Designing a minibinder against an SCP2 domain-containing protein

The site on this SCP2 domain-containing protein from Alphaproteobacteria posed a problem of mixed chemistry. Methionines, leucines and a phenylalanine formed a largely helical, greasy surface that also held two acids and two arginines. A binder had to cover the nonpolar groups without cutting the charges off from water or a partner.

Target sequence: MTIDTIIPKIEKKMTYASGFHHTVLFDLGEDGFIHIDGTQSPPELTTQEKDAEVTFATSIDTLDAILDGTQDPSLAFLMRRLKVRGDMKLAMKLNAFLES

Starting 90-residue minibinder: NPELEGLEPAPVLIESAAELLAYILYALLRVEELRRKGMFRVARYLARIVRRLKRIRRRMKRDPRLRVYIDVYHNRKTGNIRFIIRVRRQ

All structures, and all verdicts on whether a replacement strengthened, weakened or preserved binding, came from computation rather than measurement.

1. The first variant was A10->V + Y23->I + R30->L. In the binder's first strand, A10 had rested on target M79. In its first helix, Y23 had hydrogen-bonded to the backbone of target L78, and R30 had formed a salt bridge with target D72. Predicted binding was far weaker, and no reliable pose emerged. Neither isoleucine nor leucine could make those polar links, which may have contributed.

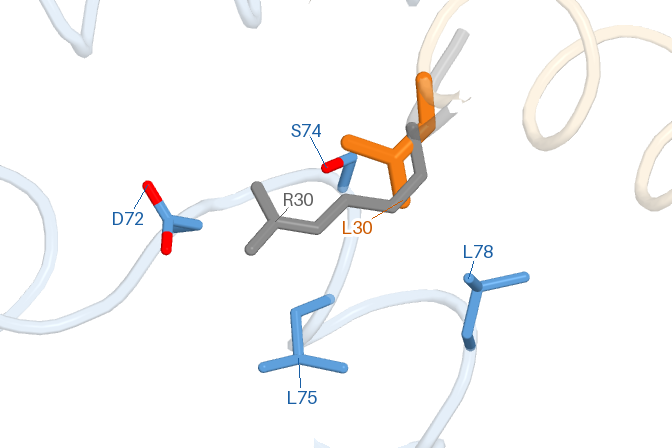
R30->L laid onto the earlier pose near target D72, S74, L75 and L78, with the old side chain gray, the new one orange and target residues blue. Here and below, any dashes link polar atoms that lie close in one sampled model; the text goes by what most predictions agree on, which may be fewer bonds.

2. L13->K + R30->K altered a strand leucine that grazed target R80 and the arginine that lay across target D72, S74 and L78. The variant underperformed the starting design in silico. K13 made a backbone hydrogen bond to target R80, and K30 kept the salt bridge, but it no longer covered target S74 or L78. Binder E33 and K37 also lost polar links. Lysine probably supplied arginine's charge without its packing surface.

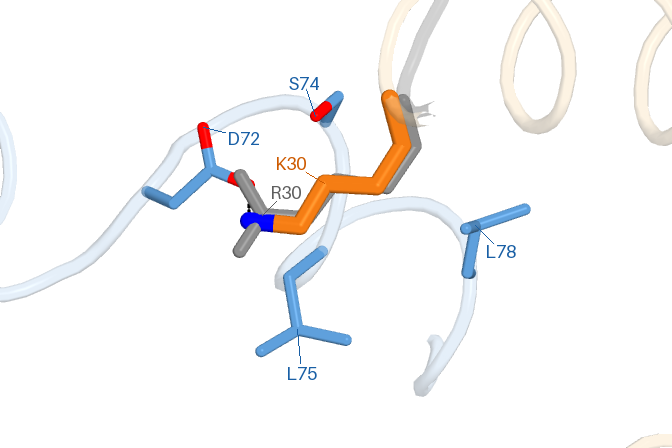
R30->K beside target D72, S74, L75 and L78.

3. P11->Q + V12->M + I81->V changed the binder's strands, where V12 had leaned on target R80, P11 had brushed it, and I81 had just reached target L75. The set was predicted to be strongly deleterious. M12 lay against target L78 and M79 instead, Q11 found no lasting partner, and V81 stayed marginal. The longer methionine may have shifted how the strand sat.

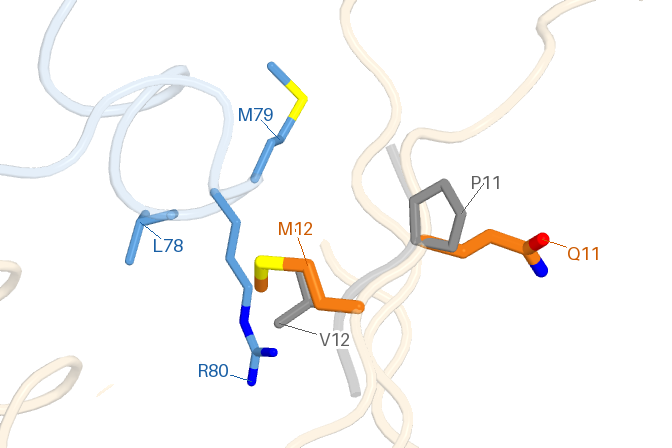
V12->M and P11->Q near target L78, M79 and R80, with the old binder laid onto the new pose.

4. In A27->D + R30->K + V72->A, the two helix residues had both touched target L78, while V72, in the binder's second strand, had met target M79. This variant was far inferior by the score and could not be placed with confidence. A carboxylate facing leucine was a plausible cause, since burying an unpaired charge is costly, though it was not tested alone.

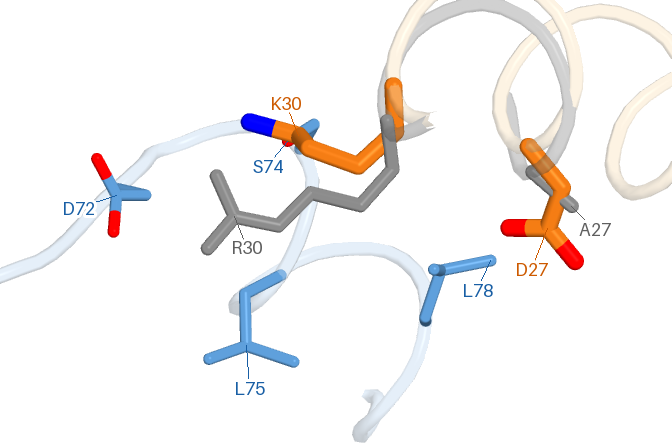
R30->K and A27->D laid onto the earlier pose near target D72, S74, L75 and L78.

5. Next came A27->L + E33->T. Binder A27 had sat against target L78, and E33 had hydrogen-bonded to target S74 near the like charge of target E99. The pair was predicted to destabilize the complex severely, leaving no dependable pose. Leucine may have been too large for the alanine's space, but a cost from threonine could not be excluded.

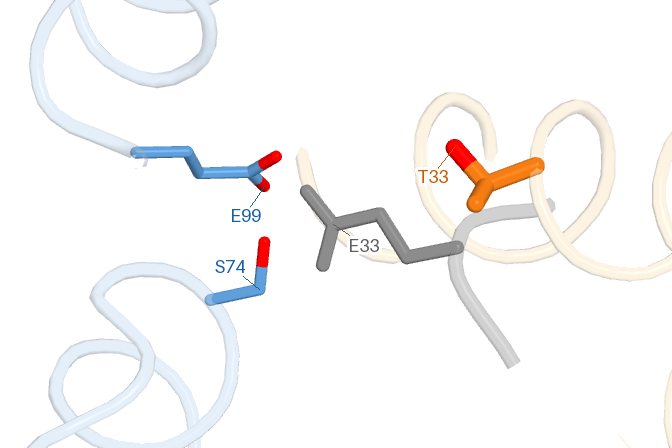
E33->T with target S74 and E99.

6. A10->E + V12->E + R30->W replaced binder residues that had contacted target M79, R80 and D72, respectively. Predicted binding was much weaker, and the binder's placement was uncertain. Acid beside a methionine and a bulky indole in the helix face were both possible liabilities.

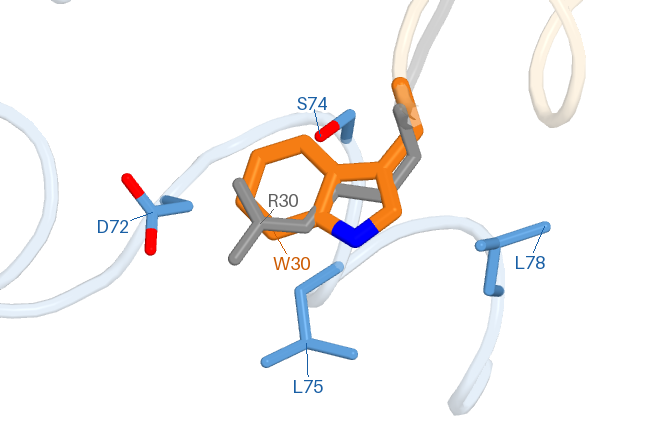
R30->W laid onto the earlier pose near target D72, S74, L75 and L78.

7. Before A22->K + L29->K + V72->E, binder A22 had skimmed target F77 and M88, L29 had covered target S74 and M92, and V72 had touched target M79. The variant underperformed badly in silico and gave no trustworthy pose. Each replacement aimed a charge at mostly nonpolar surface, which probably offered little compensation for lost water.

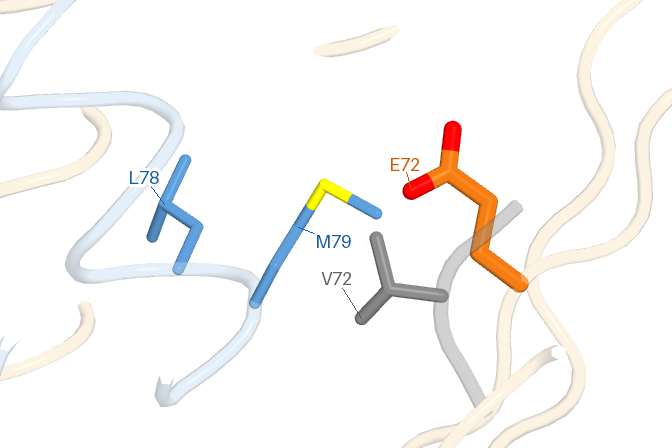
V72->E laid onto the earlier pose near target L78 and M79.

8. V12->E + A22->I + Y26->M involved the valine against target R80, the alanine near target M88, and a helix tyrosine nestled among target S74, F77, M88, M92 and N95. The combination was predicted to be highly deleterious. Without a credible pose, contacts could not explain why, and the starting sequence remained the best design so far.

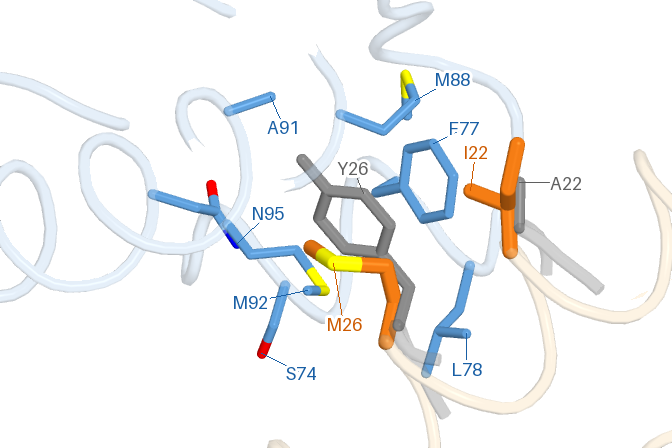
Y26->M and A22->I among target S74, F77, M88, M92 and N95.

9. Y26->M was then made alone, removing the ring and its hydrogen bond to target N95. It was predicted to stabilize the complex and was carried forward. M26 touched target S74, F77, L78, M88 and N95. Binder Y23 gained target R80, and R30 and K37 formed salt bridges with target E99. A nonpolar side chain without the hydroxyl may have seated the helix better. The previous loss therefore seemed to depend on V12->E, A22->I or both.

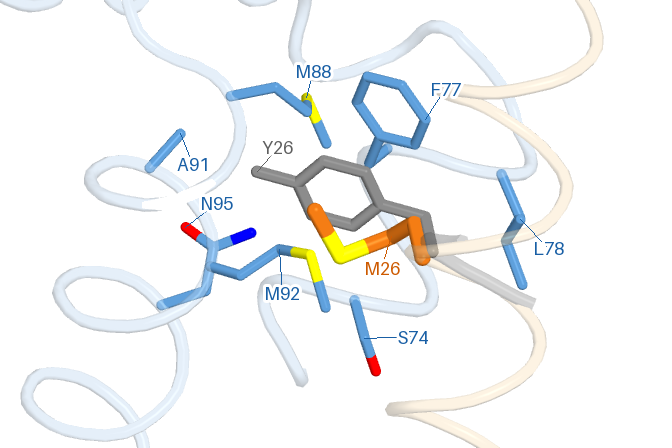
Y26->M among target S74, F77, L78, M88, M92 and N95.

10. P11->V + L25->F exchanged the proline at the edge of target R80 and a helix leucine resting on target M92. The result was inferior by the score to the M26 design. V11 had no stable contact, and F25 still met target M92, but binder M26 lost target M88. The larger ring may have disturbed its neighbor.

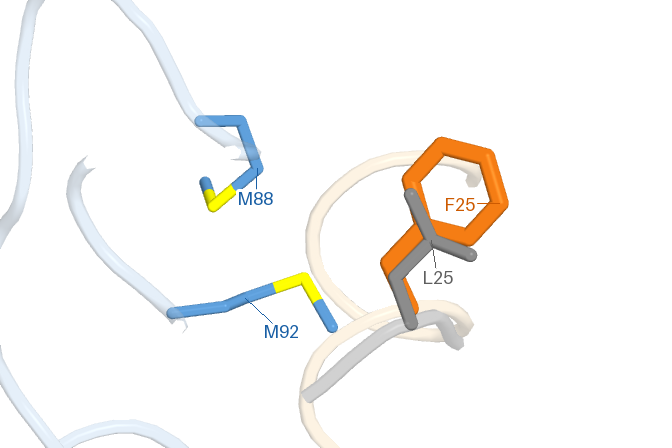
L25->F beside target M88 and M92.

11. L29->A + K77->N shortened another leucine lying on target M92 and changed a binder loop lysine with no lasting target contact. Predicted binding became far weaker. Neither new residue held the target. Binder M26 traded target M88 and N95 for M92, and binder E33 approached the like charge of target D72. The leucine may have been steadying the helix in this design.

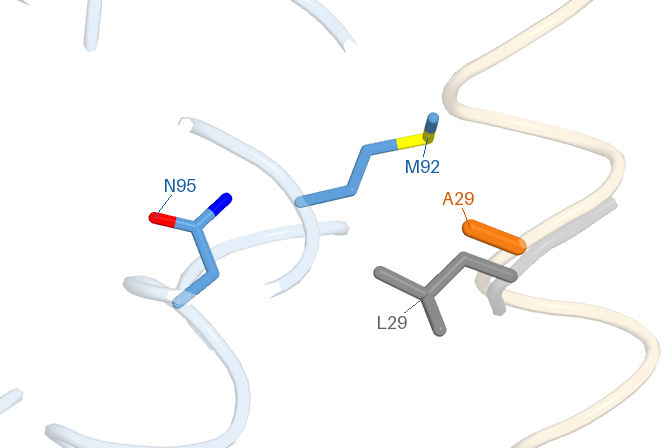
L29->A near target M92 and N95.

12. M26->F + R30->Y replaced the methionine beside target F77 and the arginine that bridged target D72 and E99. The variant outperformed the best design so far in silico, and both replacements were kept. F26 contacted target S74, F77, M88, A91, M92 and N95, while Y30 lay on target D72, L75 and L78. Aromatic packing apparently outweighed the lost salt bridges of binder R30 and K37, although neither ring could be credited alone. Binder E33 lost its hydrogen bond and now sat near both target acids.

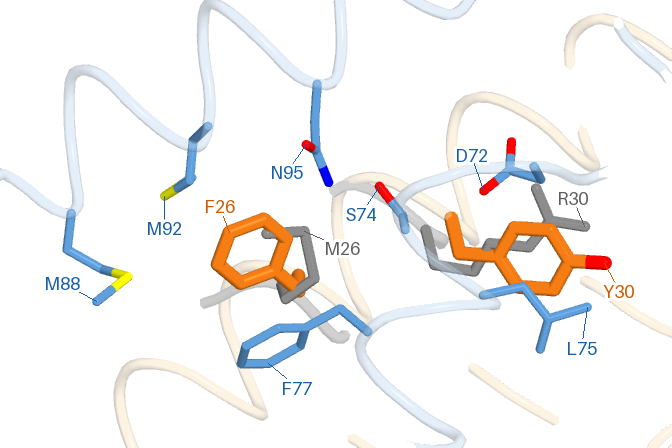
M26->F and R30->Y with target D72, S74, L75, F77, M88, M92 and N95.

13. A22->H + Y30->G + E33->R changed an alanine touching target M88, the tyrosine on target D72, L75 and L78, and the glutamate near the acids. Together they were predicted to be deleterious. H22 retained target M88, and R33 formed salt bridges with target D72 and E99. However, G30 only grazed target S74, and binder H74 lost target L75. Exchanging a ring for helix-weakening glycine probably cost more than the charge pairs returned.

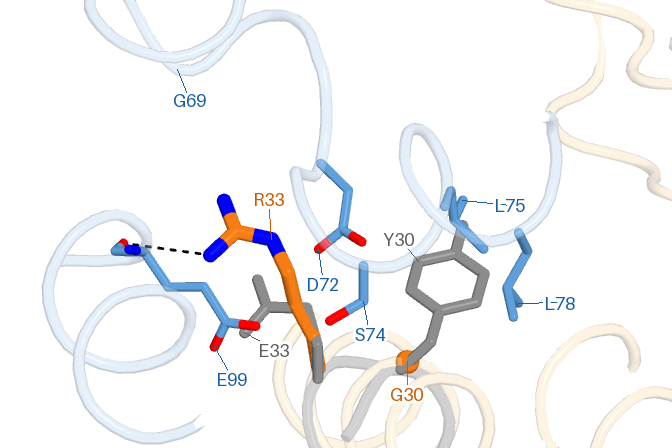
E33->R and Y30->G near target D72, S74, L75, L78 and E99.

14. E32->A + E33->Q removed two helix charges, the first without a steady partner and the second close to target D72 and E99. The change was predicted to be roughly neutral and was not retained. A32 stayed clear of the target, and Q33 touched the acids only lightly. Relief of repulsion seemed insufficient here.

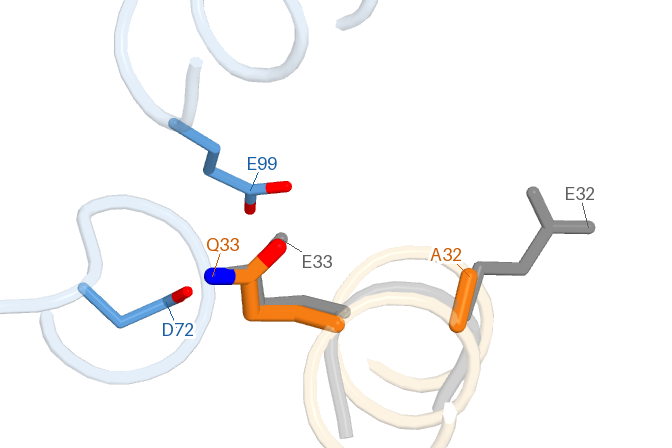
E33->Q and E32->A with target D72 and E99.

15. P9->R + L29->A + E33->Q altered a strand proline with no persistent contact, the leucine on target M92 and the same glutamate. Predicted binding was stronger, and all three were carried forward. R9 and A29 made only glancing contacts, while Q33 settled against target E99. Binder E8 paired with target R81, Y30 gained target S74, and F26 exchanged target M88 and A91 for V84. Unlike in variant 11, A29 accompanied two rings and an uncharged residue 33, which may have let the helix reseat favorably. No single replacement was isolated.

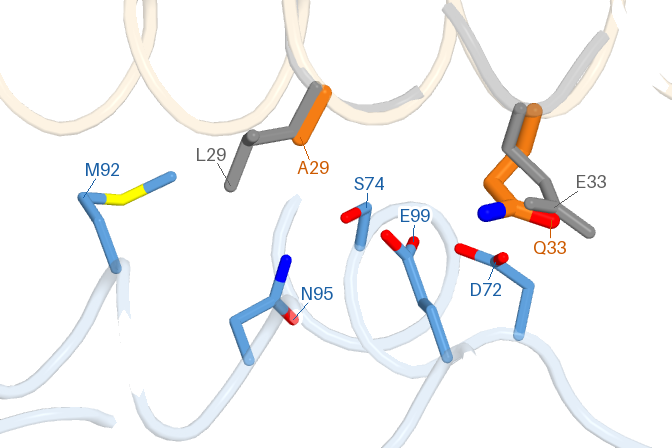
E33->Q and L29->A near target D72, S74, M92, N95 and E99.

16. F26->N put a small amide where the ring had touched target S74, F77, V84, M92 and N95. It was predicted to destabilize the complex. N26 hydrogen-bonded to target S74 and met F77 and L78, but fell short of V84, M92 and N95. Binder Y30 and Q33 also lost contacts. The hydrogen bond apparently did not repay the lost nonpolar burial.

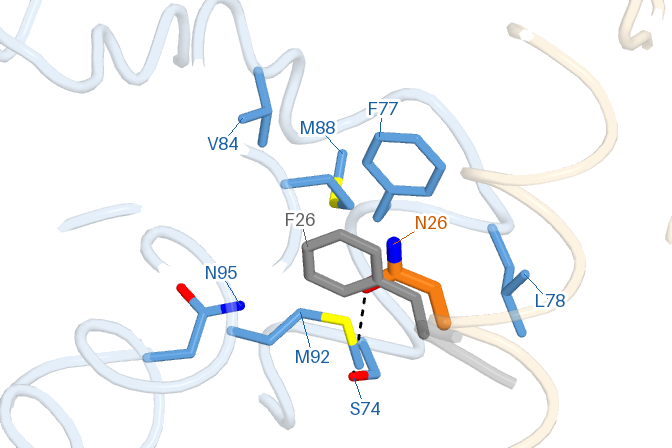
F26->N among target S74, F77, L78, V84, M92 and N95.

17. E8->S + F26->V + A29->R replaced the salt-bridge partner of target R81, the ring reaching target V84, and the alanine skimming target M92 and E99. This variant underperformed in silico. S8 hydrogen-bonded to target R81 and R29 paired with target E99, but V26 missed target V84 and N95, and binder Y23 lost target F77. Valine was probably too short, though the other replacements may have contributed.

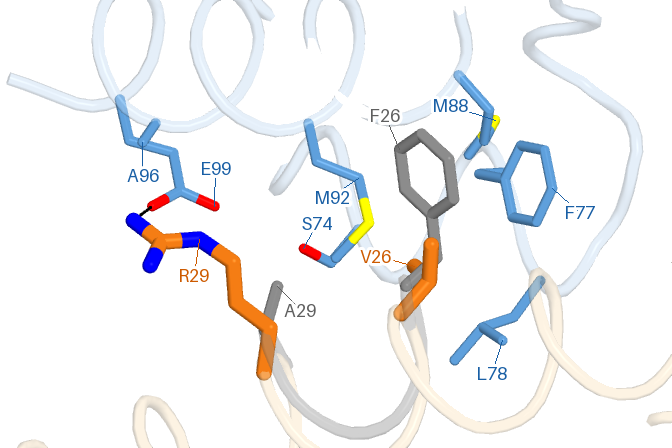
F26->V and A29->R with target S74, F77, L78, M92 and E99.

18. L13->M + A29->G changed two lightly engaged residues, one near target R80 and the other near target S74, M92, N95 and E99. The pair was inferior by the score. Both positions remained marginal, but binder F26 lost target N95 and Y30 lost target S74. Glycine may have loosened the helix carrying both rings.

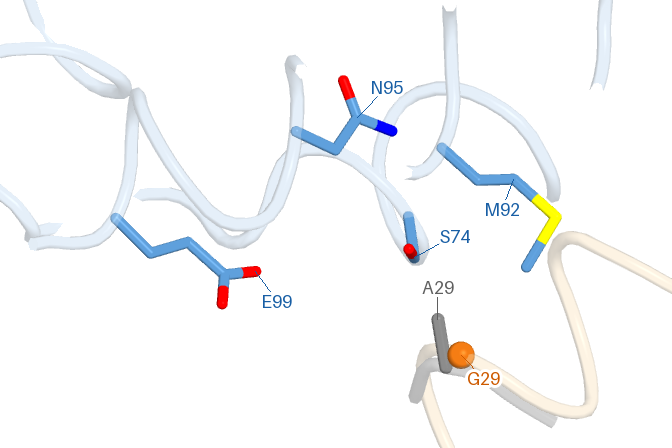
A29->G near target S74, M92, N95 and E99.

19. F26->I + R36->M exchanged the ring among target F77, V84 and N95 and a helix arginine with no regular target partner. Predicted binding was much weaker. M36 stayed unengaged, and I26, like valine, touched target L78 while missing V84 and N95. Binder Y23 again lost target F77, although Q33 gained a hydrogen bond to target E99. A beta-branched side chain probably lacked the ring's reach, but the contacts did not explain the size of the loss.

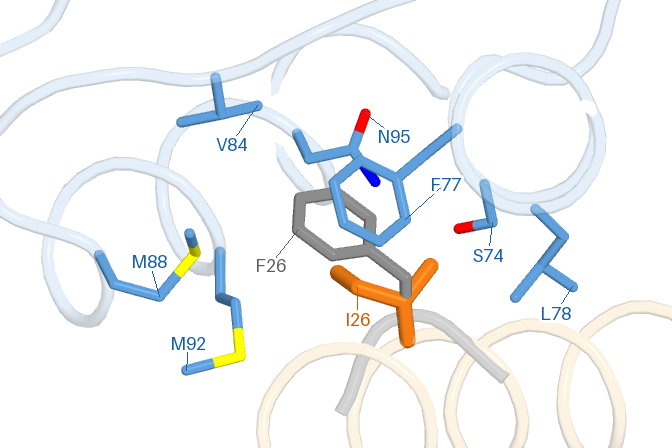
F26->I among target S74, F77, L78, V84, M92 and N95.

The best design overall was variant 15, which was far superior to the start by the score and had a confidently predicted interface. Relative to the start, it carried P9->R + Y26->F + L29->A + R30->Y + E33->Q.

Final sequence: NPELEGLERAPVLIESAAELLAYILFALAYVEQLRRKGMFRVARYLARIVRRLKRIRRRMKRDPRLRVYIDVYHNRKTGNIRFIIRVRRQ

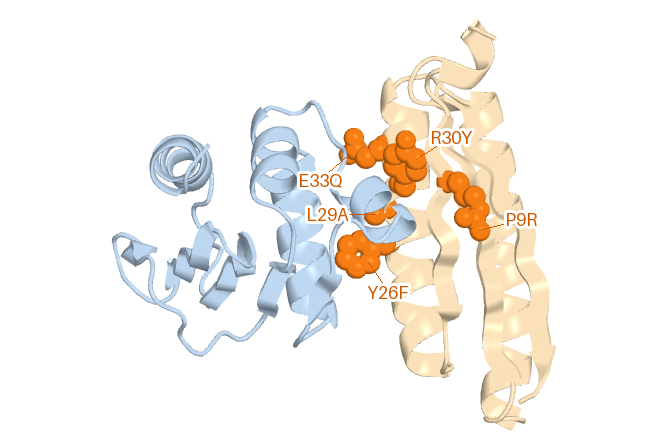
The whole final complex, with the target pale blue, the binder pale orange and side chains that differ from the start as orange spheres.

The predictions favored a binder helix presenting a largely aromatic face. Position 26 did best with a nonpolar side chain of long reach, ultimately phenylalanine against target F77, V84, M92 and N95, together with tyrosine at 30 across target D72, S74, L75 and L78. Binder Y23 added packing and a hydrogen bond to the backbone of target L78, while A22, L25 and A27 met target M88, M92 and L78. Alanine at 29 and uncharged glutamine at 33 were favored only in combination, alongside R9 and the two rings.

Around that core, binder A10, V72 and H74 covered target M79, and V12 lay against target R80. Binder E8 and E19 supplied acids for target R81 and R80. These supporting positions were never varied alone, so their preferences were less certain. The predictions disfavored variants with charges facing the nonpolar patch, glycine in the helix, extra bulk at 25 or 27, or a short polar or beta-branched residue at 26. New salt bridges did not rescue variants that gave up the packing at 26 or 30.